# Reading a nanobody interface on CutA

The target is CutA, a divalent-cation tolerance protein from Dyella. Its site spans two helical stretches, nearby strands and the adjoining loops. Our binder is a 118-residue nanobody, numbered sequentially along its chain.

Target sequence: MPDDVLVCLSTCPGAETARALAETLVAEGLAACVNQLPGAISTYAWQGRLHSDPEVLLVIKTTAGRFEALRERLVALHPYEVPELVALPVVDGHATYLDWVRAHAAVGGDGPAPSPAP

Starting nanobody: EVQLVESGGGLVQPGGSLRLSCTASGMTSDIYLMGWYRQAPGNQRELAATIINDDIILYADSVKGRFTISRDKNTVYLQMNSLKPEDTAVYYCHLMLKSLIGGAKDYWGQGTQVTVSS

Folding the sequences together gives this model.
Amino acid sequence: MPDDVLVCLSTCPGAETARALAETLVAEGLAACVNQLPGAISTYAWQGRLHSDPEVLLVIKTTAGRFEALRERLVALHPYEVPELVALPVVDGHATYLDWVRAHAAVGGDGPAPSPAP
Amino acid sequence: EVQLVESGGGLVQPGGSLRLSCTASGMTSDIYLMGWYRQAPGNQRELAATIINDDIILYADSVKGRFTISRDKNTVYLQMNSLKPEDTAVYYCHLMLKSLIGGAKDYWGQGTQVTVSS
């Protein structure tokens, strides 16, 4: 369903990239909220070597209806050609919070209200 | 090898202006971001301003409205207006290059001193 809530996970190499992605996705109405969690270490094998890179984990709250636009924007802004982005369905939650997510990542919406923060 | 050449620092009175520049050469892939960090004595190095993917500009809250960052190809500039004593720091040019799946590389200039004093 297009208003189904998703929690998406992505990683990026530093705080500047994390902030840029988070602010852009929220300002453009592609996500309701993005948590930026520093301190991740990503371990993987590449070209026959083991790597461990410091990264920032993004926890992105959005809807199924916005996901494709979110994916396209994130890939375009990401420093990796093949960035991590996976989506997890939210099976249950605090209804008022989930409604807030739906309202702020709605298909056909203009994104967050232009009103300044208090 | 990647080289960052900084210029434009110096001594200025409160309320004055300075323009920093940094030119990057020797890159092995496309530039993802260029920007400026600063470090005052006894403090941690902190972001001042950065341009990401020629699209997104980030400023530290403490410099918004007074500093303007711009980029022309491999050169980044920081116009610093209405300078205050708390802006006194070593300013470091920062560069990040694009990568395929991870391991984005950061490069740092040698630093240029900015001193705001009457």
């Amino acid at each position: 369903m297009p208003d189904d809530v998703l929690v998406c996970l992505s990683t990026c190499p530093g705080a500047e990239t994390a902030r840029a992605l988070a602010e852009t996705l929220v300002a453009e109405g592609l996500a309701a909220c993005v948590n930026q969690l520093p301190g991740a270490i990503s371990t993987y094998a590449w070209q026959g070597r083991l790597h461990s890179d410091p990264e920032v984990l993004l926890v992105i709250k959005t809807t199924a209806g916005r996901f494709e636009a979110l994916r396209e924007r994130l890939v375009a802004l990401h420093p990796y050609e093949v960035p991590e982005l996976v989506a997890l369905p939210v099976v249950d939650g605090h209804a008022t919070y989930l409604d807030w997510v739906r309202a702020h990542a709605a298909v056909g919406g203009d994104g967050p209200a232009p009103s300044p923060a208090p | 090898e990647v080289q960052l050449v900084e210029s434009g620092g110096g001594l200025v009175q409160p309320g004055g202006s300075l323009r920093l520049s940094c030119t990057a050469s020797g890159m092995t892939s496309d530039i993802y971001l260029m920007g400026w960090y600063r470090q005052a004595p006894g403090n941690q190095r902190e972001l001042a301003a950065t341009i990401i993917n020629d699209d997104i500009i980030l400023y530290a809250d403490s410099v918004k409205g007074r500093f303007t960052i711009s980029r022309d190809k491999n050169t980044v500039y920081l116009q610093m207006n209405s300078l205050k004593p708390e802006d006194t720091a070593v300013y470091y040019c920062h560069l990040m290059l694009k990568s395929l799946i991870g391991g984005a590389k950061d490069y740092w200039g040698q630093g240029t001193q900015v001193t705001v004093s009457s």

All structures and binding outcomes here are computed, not measured.

At the start, the binder's CDR1 and CDR2 meet the target's helices around T17, A20 and L77, while CDR3 lies along the target's P79–V82 loop and reaches Y44 and W46. Each step mutates the best design so far, called the parent.

## Step 1: CDR1 and CDR2

Are Y32→E and I52→L expected to enhance or reduce affinity?

Result: Expected to reduce it, so the parent stays.

Binder Y32 packs against target T17, H78 and P79 and hydrogen-bonds to the L77 backbone. Glutamate keeps only P79, while position 52 remains marginal with either side chain. Losing the ring is the likelier cause.

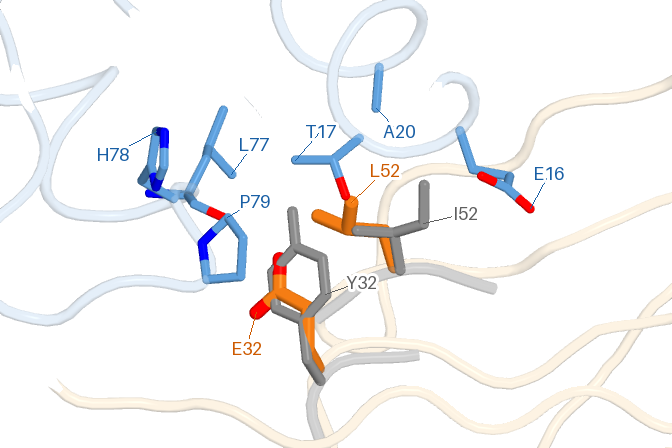
Y32→E and I52→L near target T17, A20, L77 and P79, with old side chains gray, new ones orange and target residues blue. In every panel, a dashed line is a polar contact in that particular model; the description keeps to bonds found in a majority of the models.

## Step 2: CDR2

If you try I52→F with N53→I, what do you anticipate for binding?

Result: A predicted improvement, and both are carried forward.

Where I52 only grazes the target, F52 packs against its E16, T17 and A20. I53 trades a hydrogen bond to the target's A76 backbone for packing on L77. The salt bridge to target R73 passes from binder D55 to D54. Together, the mutations seem to cover the helices' nonpolar surface better.

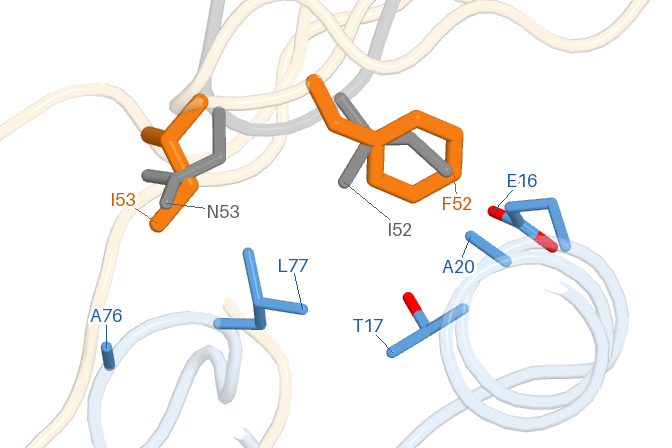
I52→F and N53→I beside target E16, T17, A20, A76 and L77.

## Step 3: CDR1 and CDR2

Do Y32→L and Y59→L give better predicted affinity than the parent has?

Result: No, far poorer, and both are dropped.

No reliable bound arrangement emerges. In the parent, Y59 only brushes target R19, so suspicion falls on position 32, where leucine lacks tyrosine's flat ring and hydroxyl.

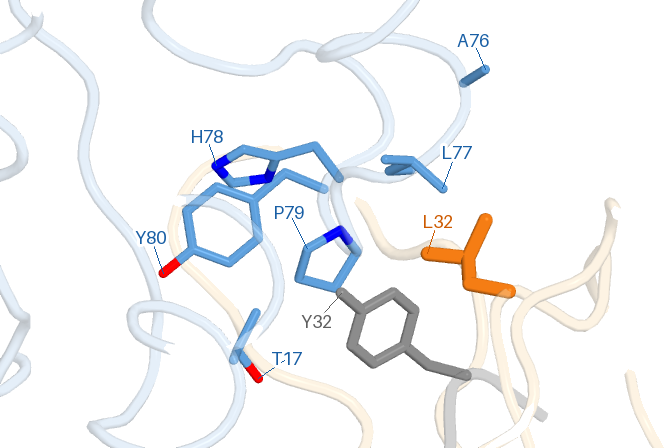
Y32→L amid target T17, L77, H78 and P79.

## Step 4: CDR3

Are K98→R and G102→S likely to make the binder stickier?

Result: No, likely less sticky, so we keep the parent.

Both original residues touch the target only lightly. R98 gains a hydrogen bond to the target's H78 backbone, and S102 packs on target Y44 and Y80 and bonds to D53. Binder A104, however, loses target P13. These mostly added contacts do not explain the decline.

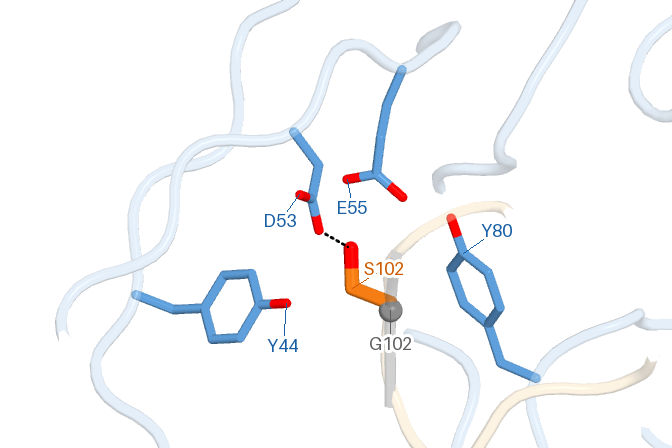
G102→S near target Y44, D53, E55 and Y80.

## Step 5: CDR1 and CDR3

Are Y32→L and L100→F tolerated without loss of affinity?

Result: No, much predicted affinity is lost, and neither is kept.

The complex cannot be modelled with confidence. The parent's L100 packs on target W46 and E81, a plausible setting for a ring. Y32→L, shared with step 3, is the stronger suspect.

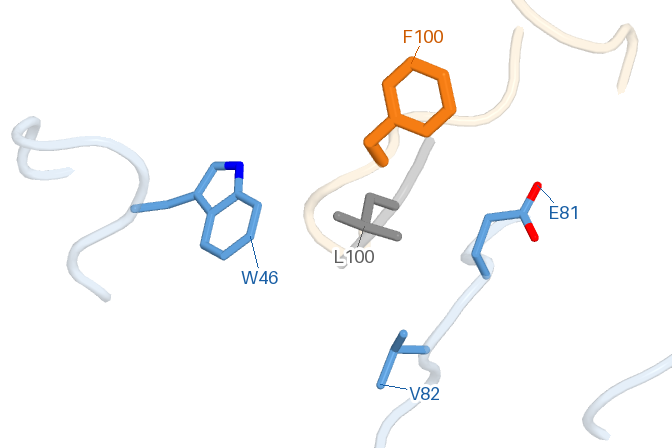
L100→F laid onto the earlier design's pose, beside target W46, E81 and V82.

## Step 6: All three CDRs

A basic question: what do L33→F, I56→F and G102→E do to affinity?

Result: They sharply reduce it in the prediction, so the parent stands.

The binder's placement becomes uncertain. In the parent, L33 skims target T17 and I56 packs on T24 and L77. Larger rings might crowd these spots, and E102 might be repelled by the target's acidic D53, E55 and E84.

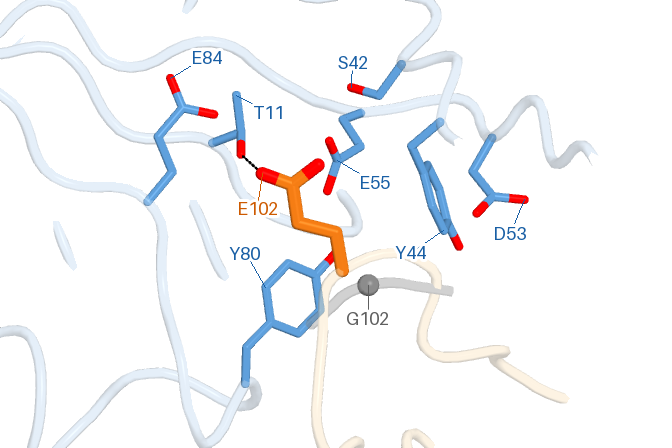
G102→E near target Y44, D53, E55 and E84.

## Step 7: CDR1 and CDR3

Should we expect Y32→R and I101→K to enhance or reduce affinity?

Result: Expect a large reduction, which leaves the parent in place.

No dependable docking appears. The parent's Y32 rests against target H78 and P79, and I101 against Y44, W46 and V82. Both mutations put charge on largely nonpolar surfaces, so either could be responsible.

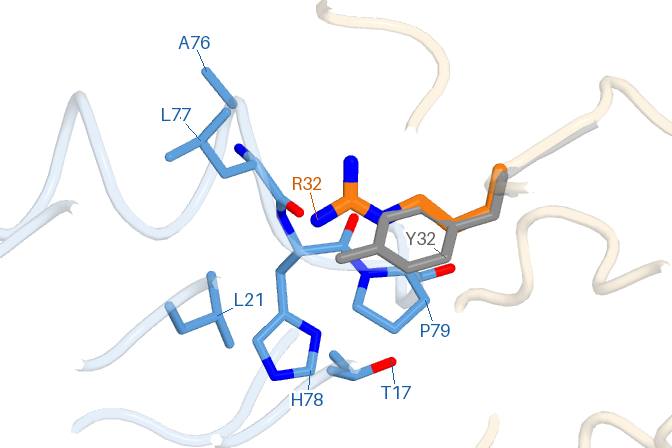
Y32→R laid onto the earlier design's pose, near target T17, L77, H78 and P79.

## Step 8: CDR1 and CDR3

With L33→H and G102→R, what binding outcome would you anticipate?

Result: A predicted improvement, making this the new parent.

Glycine has no side chain to offer, whereas R102 packs on target Y44 and Y80, hydrogen-bonds to T11 and forms salt bridges with E55 and E84. A long, positively tipped side chain appears to suit this aromatic, acidic pocket. H33, like leucine, only skims target T17, though neighboring Y32 gains packing on target L77. The contacts point to R102, but it is not tested alone.

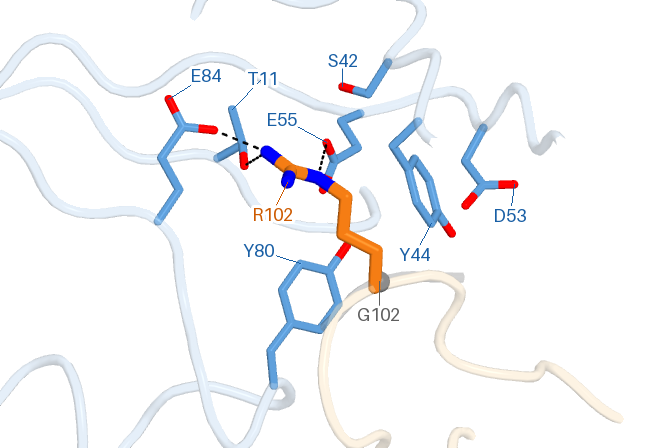
G102→R among target T11, Y44, E55, Y80 and E84.

## Step 9: CDR3

Do R102→Y and G103→S beat the parent's predicted affinity?

Result: No, they fall far below it and are discarded.

Y102 keeps packing on target Y44 but loses Y80, the T11 hydrogen bond and the salt bridges. Position 103 stays in faint contact. The missing positive charge probably matters most.

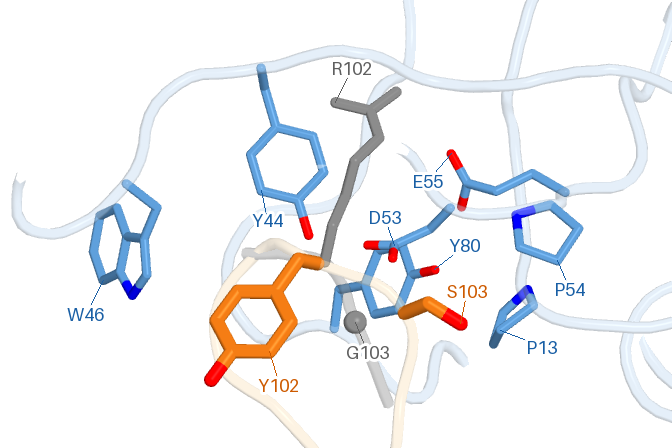
R102→Y and G103→S near target Y44, D53, E55 and Y80.

## Step 10: CDR3

Is the binder likely to be stickier with S99→W and I101→F?

Result: No, likely much less sticky, so the parent remains.

W99 preserves the backbone hydrogen bonds to target P79 and E81. F101 keeps target W46 and swaps V82 for Y44. The added bulk may strain the loop, but the contacts hardly explain so large a drop.

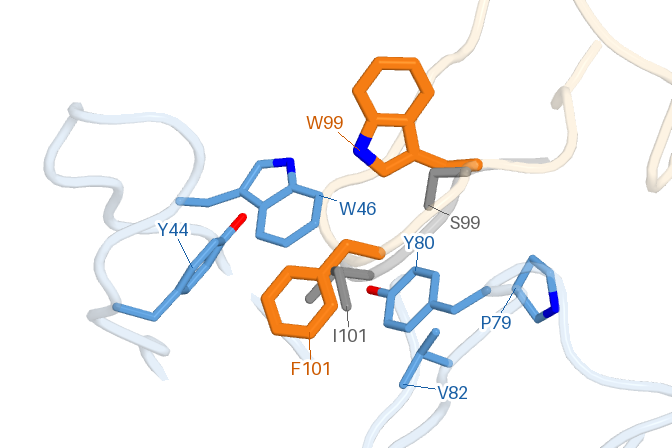
I101→F and S99→W beside target Y44, W46, P79 and V82.

## Step 11: CDR2 and CDR3

Can the binder tolerate D54→E and A104→I without losing affinity?

Result: Yes, predicted affinity is about unchanged, though neither is adopted.

E54 retains aspartate's salt bridge to target R73 and its packing on L77. I104, like alanine, rests on target P13. The larger side chains find no new partners.

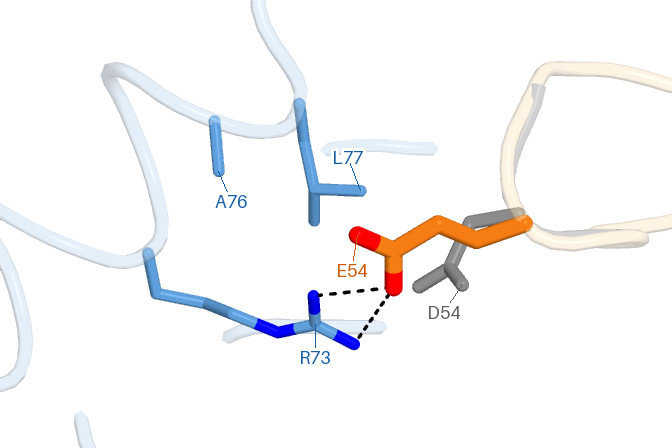
D54→E near target R73, A76 and L77.

## Step 12: CDR2 and CDR3

What, simply put, do D54→L, L100→Y and R102→K do to affinity?

Result: They raise predicted affinity, and all three enter the parent.

L54 gives up the salt bridge to target R73 and packs on A76 as well as L77. Y100 keeps leucine's contacts and adds packing on target V82, which binder I101 releases. K102 preserves the bonds to target T11, E55 and E84 and adds packing on S42. Broader packing may outweigh the lost bridge, but no single mutation can take the credit.

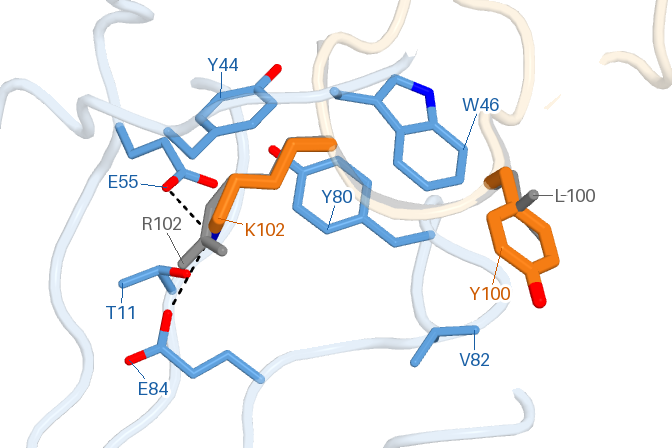
R102→K and L100→Y among target Y44, W46, E55, V82 and E84.

## Step 13: CDR3

Are S99→G and I101→E expected to be affinity-enhancing or affinity-reducing?

Result: Expected to be strongly reducing, so both are set aside.

G99 keeps the backbone bonds to target P79 and E81, but may loosen the loop. E101 leaves target W46 for V82, and its charge is probably a poor match for either nonpolar side chain.

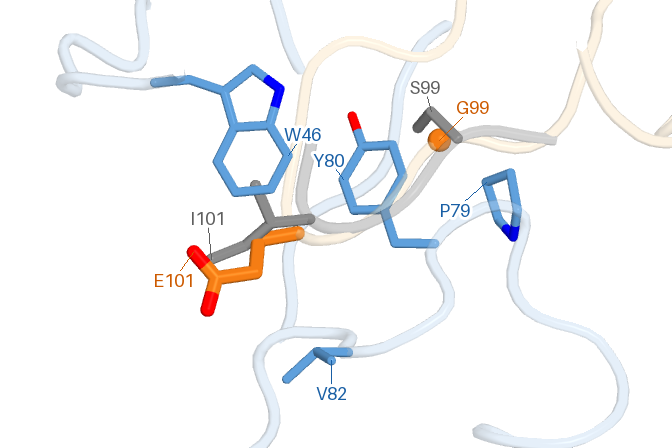
S99→G and I101→E near target W46, P79 and V82.

## Step 14: All three CDRs

If you try H33→N, I53→F and K98→V, what do you anticipate?

Result: A steep predicted decline, and we stay with the parent.

No trustworthy complex is found. In the parent, H33 grazes target T17, I53 packs on L77 and K98 packs on P79. A bulkier residue at 53 or a shorter one at 98 could spoil the fit, but the cause is unresolved.

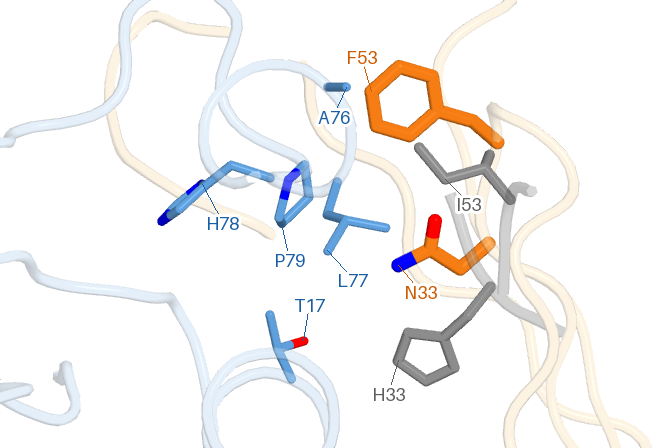
I53→F and H33→N near target T17, A76 and L77.

## Step 15: CDR2 and CDR3

Do Y59→F, S99→K and G103→D improve on the parent's affinity?

Result: No, predicted affinity is poorer, and none is retained.

F59 keeps its backbone bond to target R19, as K99 does to P79 and E81. D103 gains a backbone hydrogen bond to target Y44 but brings its negative charge close to the target's D53, a plausible penalty.

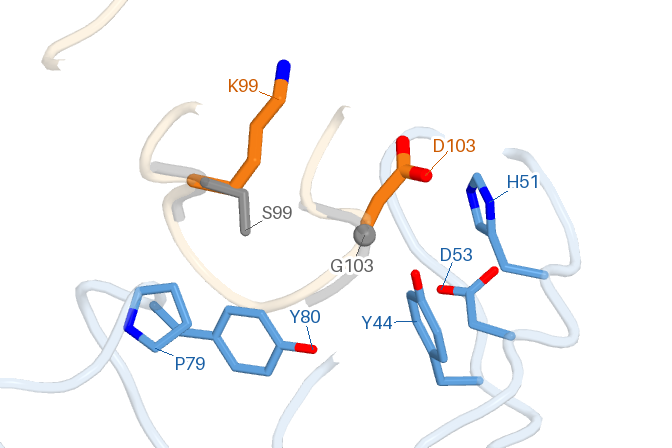
S99→K and G103→D near target Y44, D53, P79 and Y80.

## Step 16: CDR2 and CDR3

Are L58→R and G103→L likely to make a stickier binder?

Result: No, likely a less sticky one, so the parent holds.

R58 gains a salt bridge to target E23, but loses packing on E16 and approaches the positive R19. L103 adds packing on target Y44 and H51. Repulsion, or the loss of glycine's flexibility, may outweigh these gains.

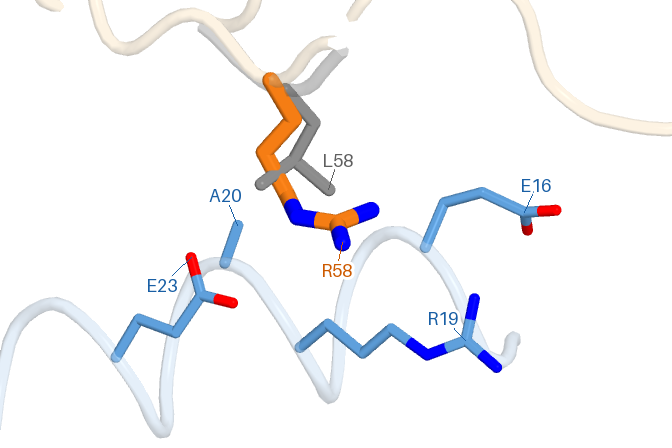
L58→R beside target E16, R19, A20 and E23.

## Step 17: All three CDRs

Are Y32→F, L58→I and Y100→L tolerated without loss of affinity?

Result: No, the predicted loss is large, and all are dropped.

The binder finds no convincing position. F32 lacks the hydroxyl that could bond to the target's L77 backbone, and I58 changes the shape presented to target E16, R19 and A20. Leucine at 100 serves earlier parents, so that reversion seems unlikely to explain everything.

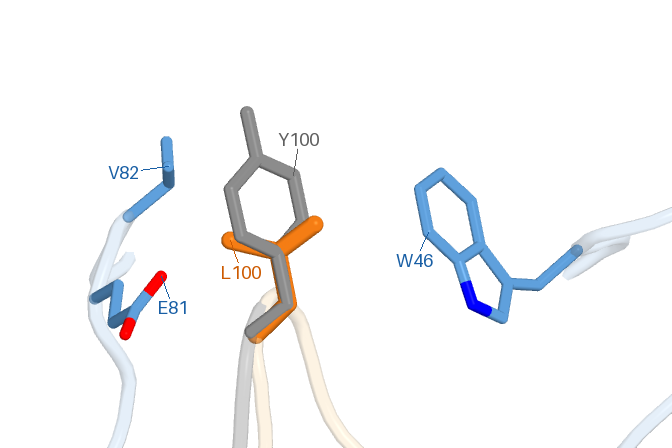
Y100→L beside target W46, E81 and V82.

## The final design

The best design comes from step 12 and carries L33→H, I52→F, N53→I, D54→L, L100→Y and G102→K relative to the start. Its interface is modelled with confidence, and its predicted binding is far better than the starting nanobody's.

Final sequence: EVQLVESGGGLVQPGGSLRLSCTASGMTSDIYHMGWYRQAPGNQRELAATIFILDIILYADSVKGRFTISRDKNTVYLQMNSLKPEDTAVYYCHLMLKSYIKGAKDYWGQGTQVTVSS

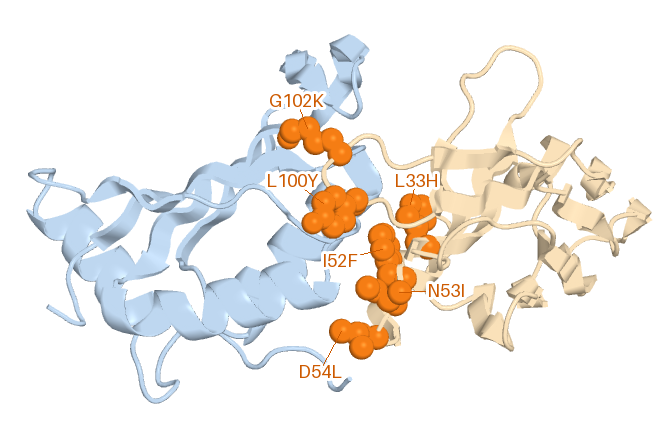
The whole final complex, with the target pale blue, the binder pale orange and side chains that differ from the start as orange spheres.

## What this target wants

On the target's helices, the predictions favor nonpolar cover: binder F52 and L58 near A20, and I53, L54 and I56 around L77. They also favor tyrosine at binder position 32, against target H78 and P79. Every step replacing it fares worse, though it never changes alone.

In CDR3, the favored designs pair the backbone of residues 99 and 100 with the target's P79–V82 loop, set Y100 and I101 against target W46, and extend lysine or arginine from 102 toward target E55 and E84.

The predictions argue against charge at binder positions 32 and 101, acids near target D53 and E55, and positive charge beside target R19. They also lean toward keeping binder S99 and G103, since new contacts alone do not guarantee better predicted binding.